Reading a nanobody interface on an archaeal aspartyl protease

The nanobody covers a short helix, a neighboring strand and nearby loops on its target, an aspartyl protease from Archaea. This surface mixes nonpolar side chains with positively charged ones. Every structure and binding outcome described here is computed, not measured.

Target sequence: MPELPFIFEYKNYPLVPIKFLSKERETPMLDALLDSGGDFIVIPYAIAKYLKLKLEKAGCVDTAGGETTLCKSILTMVIYDEKRKFIYENLEIHVSDRNDLPVLLGRHPIFEDHEIVFKKHENKLILQPI

Starting nanobody: EVQLVESGGGLVQAGGSLRLSCAASGFTGNFDAVDWYRQAPGKQRVVVASIILESLKLYSNSVKGRFTISRDNAKNTVYLQMNSLKPEDTAVYYCAALVFDDDDFDDTTYWGQGTQVTVSS

Structure prediction before any mutation:
């Protein structure tokens, strides 16, 4: 199959529309923020509770500032636009103990799987599969 | 005993508006999340809007921009304002309220009985 890029509108923030699924629930579509400075996907506590995610208690770590704890969990993430979708099953993500953050898309898996192009003058954010 | 009662459904012409209410009784706190689901005849029940804690509102693509979820904590009621209604919005609408268990991410979900929305062309 052809490896078509995702092309999203880019105005002020690099937002990617996604959906999360767990064994028991799925979210409606939500906008997630690309975060090249982060290693992993981080989601607010409320979304993890909504999805009934099981946290790996032994996999919890405090952030360097000590204000936040991140715990590992697993879910399914779907990225799609009008033309295509891509599904990450059994994806490791990190759950914040806070709710005052957006969904953050760190480098794994999206930056590992795509060349990411910001075309500011065209208001486009492009995720080109590698 | 926690009970959820939906109201505000009915028959409306396409392009019209309805406001659904989900009123809770028998609960002494705030729900951590409330979803609106709908089930059209012969189809699976699907979530169309969610309000999670106080600030996070999510909508399915089919209703985004037309439906608005809101909460009145003083009345212990969640609303779904439905504008620009289409025949494909015809369904039984259910609210589901979630109370999170802080210790292990298990939760309790309460369901209402549903309210019929019919959109005529």

Numbering runs sequentially along each chain, without an antibody scheme. Each candidate makes substitutions in the template, the best nanobody so far.

What follows from I52W/L53M in CDR2? Binder Ile52 rests against target Ala46 and Tyr50, and binder Leu53 against target Ala46 and Asn99.

Result: A large predicted loss, with no reliable placement of the binder. Tryptophan may be too bulky beside the helix, though methionine could also contribute.

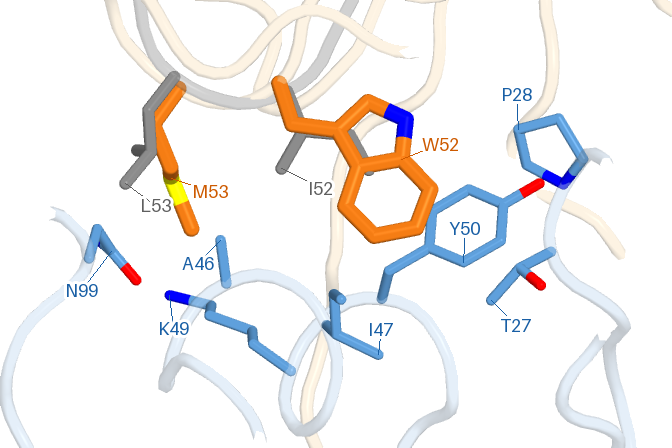
I52W/L53M near target Ala46, Tyr50 and Asn99, with old side chains gray, new ones orange and target residues blue. In every panel, a dashed line is a polar contact in that particular model; the text counts only contacts that most of the models share.

Does Y59L matter, given that binder Tyr59 only grazes target Pro28 and Met29?

Result: Predicted binding is essentially unchanged, and the template stays. Leucine grazes the same residues, suggesting that the ring adds little. Elsewhere, binder Thr109 loses its hydrogen bond to target Arg25.

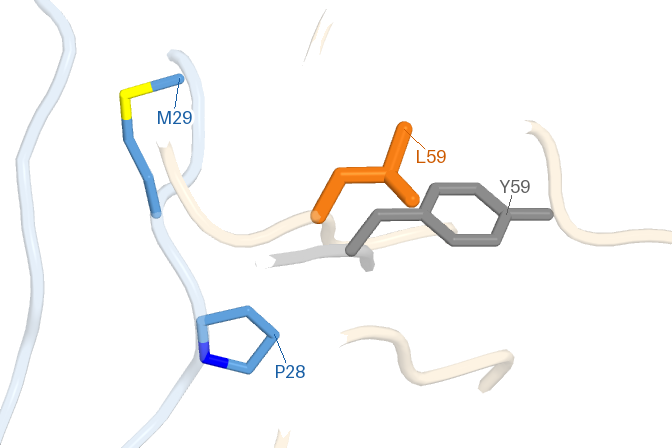
Y59L beside target Pro28 and Met29.

How does D106I/D107R fare in CDR3? Binder Asp106 has no steady partner, while binder Asp107 forms a salt bridge with target Lys52.

Result: The pair is computed to be strongly unfavorable, and the pose is uncertain. Arginine probably brings repulsion where aspartate offered attraction.

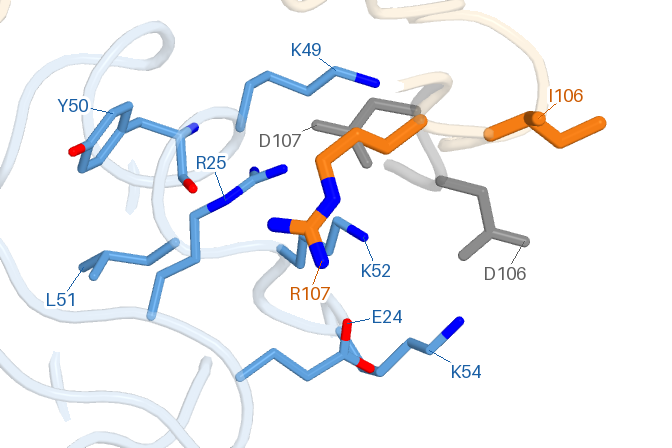
D106I/D107R laid onto the template's pose, near target Arg25, Lys49 and Lys52.

What about L58I/D107G? Binder Leu58 lies against target Pro28 and Leu30, and binder Asp107 pairs with target Lys52.

Result: This candidate is predicted to bind more weakly, without a dependable pose. Glycine cannot form the salt bridge, a plausible cost, although isoleucine's different branching may matter too.

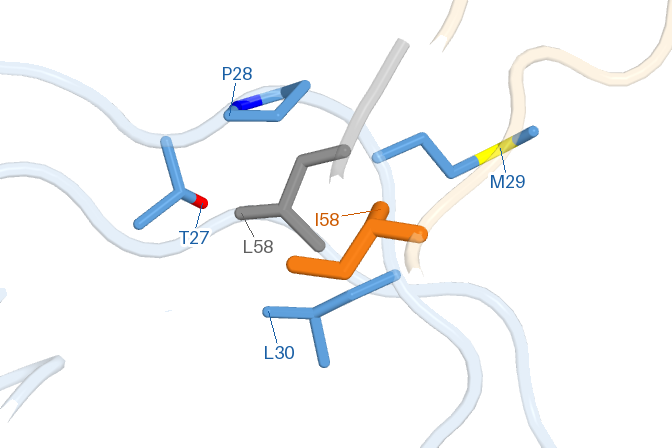
L58I beside target Pro28 and Leu30.

What does F100K/F105W do? Binder Phe100 contacts target Lys49 and Tyr50, and binder Phe105 contacts target Lys49 and Leu53.

Result: A predicted loss, with the binding geometry unresolved. A new lysine beside target Lys49 may be repelled, but its effect cannot be separated from the tryptophan's.

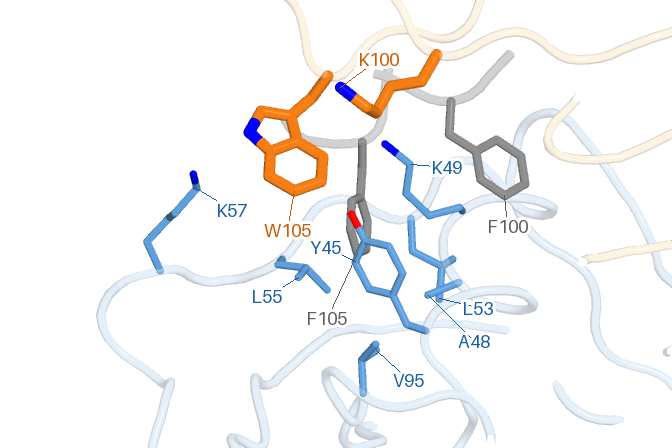
F100K/F105W laid onto the template's pose, near target Tyr45, Lys49 and Leu53.

How does D35T/L53V compare? Binder Asp35, in CDR1, hydrogen bonds to target Tyr50, while binder Leu53 meets target Ala46 and Asn99.

Result: The combination is computed to be unfavorable, and no clear pose emerges. Threonine may not reach the tyrosine as the carboxylate does, and valine is shorter than leucine.

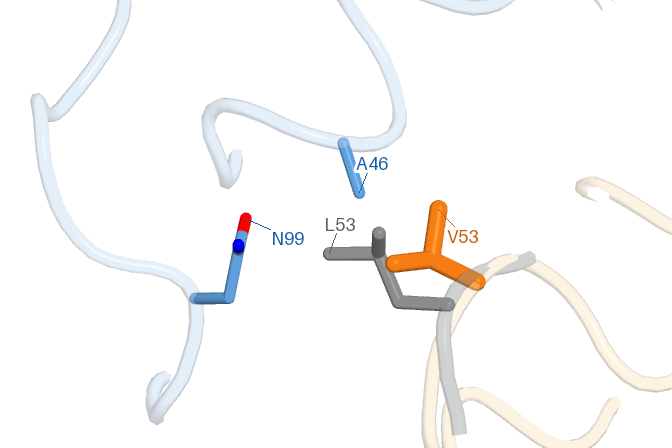
L53V beside target Ala46 and Asn99.

What happens with F105T, which removes the binder ring touching target Lys49 and Leu53?

Result: A predicted gain, and this candidate becomes the template. Threonine makes no steady contact, while binder Ala33 now meets target Tyr50. The loops may settle differently, but the contacts do not fully explain the gain.

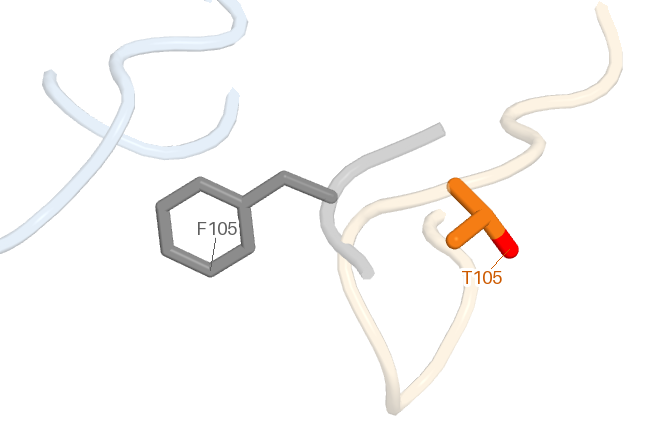
F105T, with the old binder laid onto the new pose.

Where does L58W/D107Y lead? In this template, binder Leu58 touches target Thr27, Pro28 and Leu30, while binder Asp107 forms a salt bridge with target Arg25 and touches target Lys52.

Result: The candidate is predicted to bind far more weakly and cannot be placed reliably. Crowding by the rings and removal of the charge are both plausible causes.

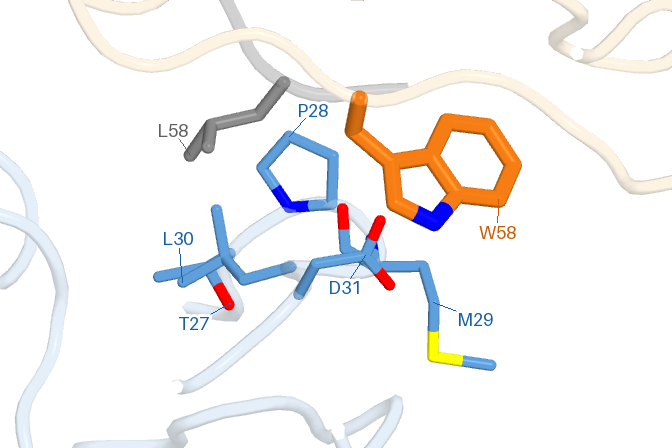
L58W near target Thr27, Pro28 and Leu30.

What is the effect of I52V, which trims one carbon from the binder residue facing target Ala46 and Tyr50?

Result: The substitution is computed to be unfavorable. Valine keeps both partners, but binder Leu58 loses contact with target Thr27 and Leu30. Isoleucine's size may help seat the rest of CDR2.

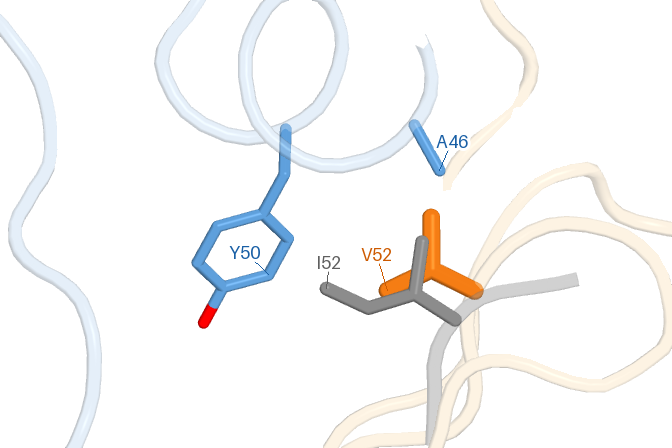
I52V against target Ala46 and Tyr50.

How does F100D/T109S perform? Binder Phe100 lies against target Lys49 and Tyr50, and binder Thr109 now only brushes target Arg25.

Result: A predicted loss, with a shifted pose. The new aspartate only skims target Lys52, and serine has no steady partner. Binder Asp32 gains a salt bridge to target Arg25, but binder Asp35 loses its hydrogen bond to target Tyr50. The phenyl ring may help hold the binder in register on the helix.

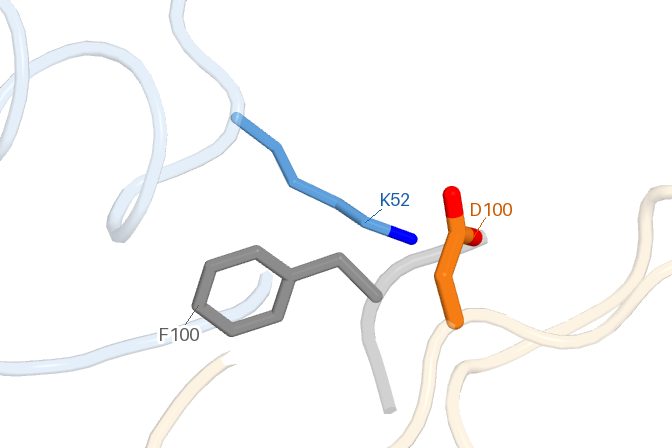
F100D near target Lys52, with the old binder laid onto the new pose.

What comes of D35I/D103E? Binder Asp35 hydrogen bonds to target Tyr50, whereas binder Asp103 has no lasting contact.

Result: The predicted loss is large, and the pose is undetermined. An isoleucine side chain cannot accept a hydrogen bond, making position 35 the likelier cause, though it is not tested alone.

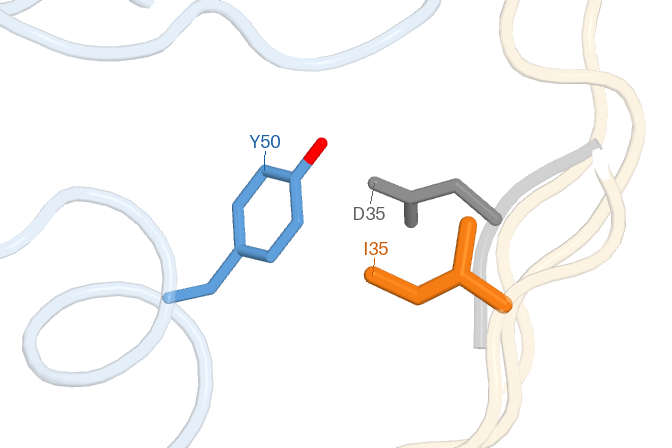
D35I beside target Tyr50.

And F100I/D107I? Binder Phe100 contacts target Lys49 and Tyr50, and binder Asp107 contacts target Arg25 and Lys52.

Result: This pair is computed to be highly unfavorable, leaving no trustworthy pose. Isoleucine offers neither a flat ring nor a negative charge, and either could be missed.

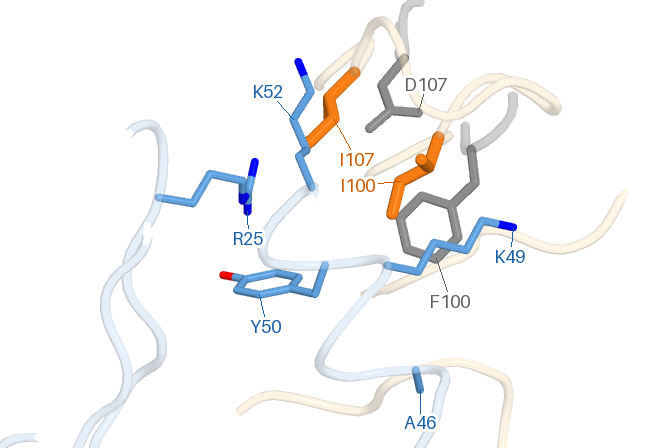
F100I/D107I near target Arg25, Lys49, Tyr50 and Lys52.

What does F100Y/D107E do at those same contacts, adding a hydroxyl to the ring and a carbon to the acid?

Result: The candidate is predicted to bind much more weakly, and its placement is uncertain. Aromaticity and charge both survive, so exact shape or reach seems to matter at one or both positions.

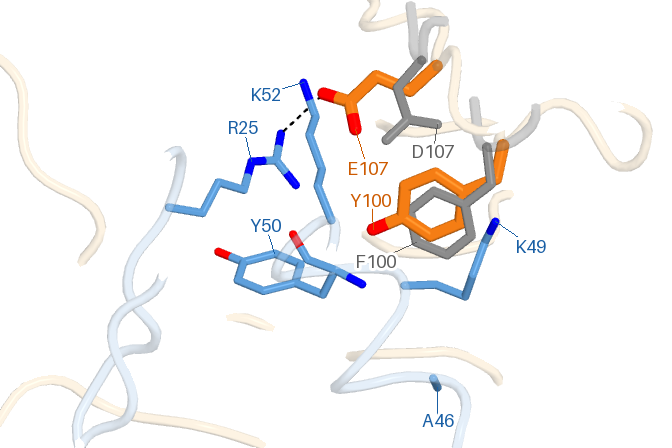
F100Y/D107E near target Arg25, Lys49, Tyr50 and Lys52.

How does the interface respond to L53T/L58T? Binder Leu53 touches target Ala46, and binder Leu58 touches target Thr27, Pro28 and Leu30.

Result: A large predicted loss, with no settled pose. Small, polar threonines probably cover these mostly nonpolar spots poorly.

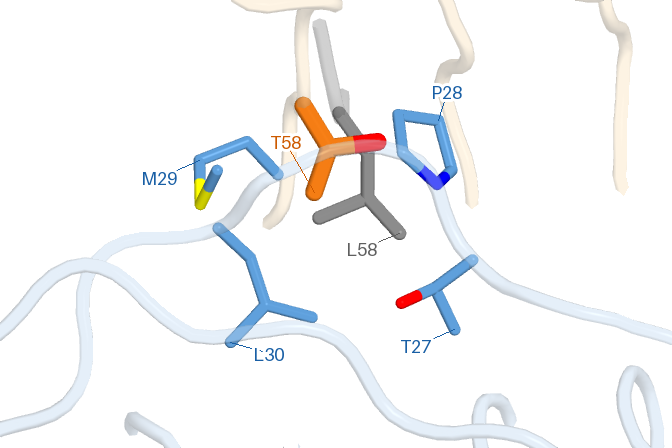
L58T near target Thr27, Pro28 and Leu30.

What changes with L53I/T109E? Binder Leu53 rests on target Ala46, while binder Thr109 scarcely reaches target Arg25.

Result: The pair is computed to be favorable and enters the template. Isoleucine contacts target Ala46 and Asn99, and glutamate takes over the salt bridge to target Arg25 from binder Asp107. Binder Leu58 lets go of target Thr27. Added packing, the new charge pair or both could explain the gain.

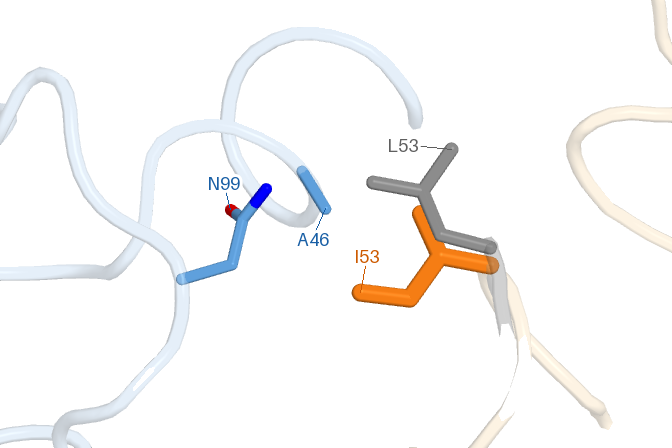
L53I beside target Ala46 and Asn99.

What is the outcome of I53L/L58A? Binder Ile53 meets target Ala46 and Asn99, and binder Leu58 meets target Pro28 and Leu30.

Result: A predicted loss. Both positions keep their partners, and binder Asp107 regains its bridge to target Arg25, so the contacts give no clear explanation. Alanine may simply bury less surface, or the return to leucine may cost something.

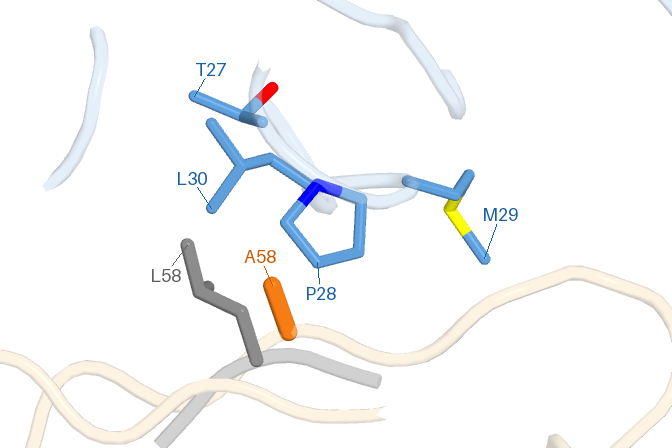
L58A near target Pro28 and Leu30.

How does L56I/T105F turn out? Binder Leu56 lies against target Ile47, and binder Thr105 has no steady contact.

Result: This candidate is predicted to bind more tightly and becomes the template. Isoleucine stays on target Ile47, while the restored phenylalanine nestles among target Tyr45, Ala48, Lys49, Lys52, Leu53 and Leu55. Binder Asp107 again bridges to target Arg25. Since removing this ring earlier gave a predicted gain, its value may depend on how deeply it sits, though L56I could also contribute.

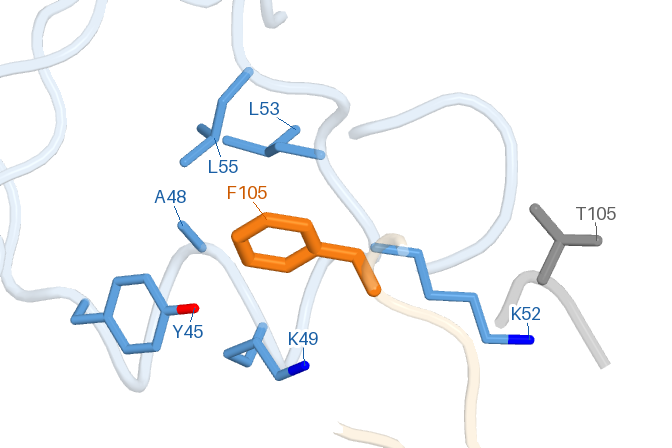
T105F among target Tyr45, Ala48, Lys49, Lys52, Leu53 and Leu55, with the old binder laid onto the new pose.

This last template is the best of the series. It differs from the start by L53I/L56I/T109E, has a confidently modelled interface and is predicted to bind far more tightly.

Final nanobody: EVQLVESGGGLVQAGGSLRLSCAASGFTGNFDAVDWYRQAPGKQRVVVASIIIESIKLYSNSVKGRFTISRDNAKNTVYLQMNSLKPEDTAVYYCAALVFDDDDFDDTEYWGQGTQVTVSS

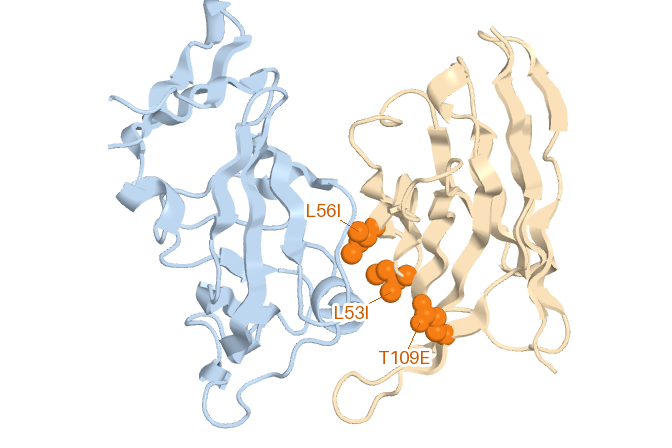
The final complex, with the target pale blue, the binder pale orange and side chains that differ from the start as orange spheres.

The predictions favor a binder that surrounds target Tyr50. Binder Asp35 and Ser50 supply hydrogen bonds, while binder Ala33, Ile52, Leu98 and Phe100 supply nonpolar contact. In CDR2, they favor medium aliphatic side chains: isoleucines at 52, 53 and 56 against the helix, and leucine at 58 over target Pro28 and Leu30. Along the strand, binder Tyr59 makes a backbone hydrogen bond with target Met29, and binder Lys64 pairs with target Asp31.

In CDR3, the predictions favor aspartate at 107 and glutamate at 109, which together meet target Arg25 and Lys52, and apparently phenylalanine at 105 when it can sit deeply. They argue against enlarging or shrinking binder Ile52. Every candidate replacing binder Asp35, Leu58, Phe100 or Asp107 also shows a predicted loss, even with similar side chains, although each of those substitutions is tested alongside another.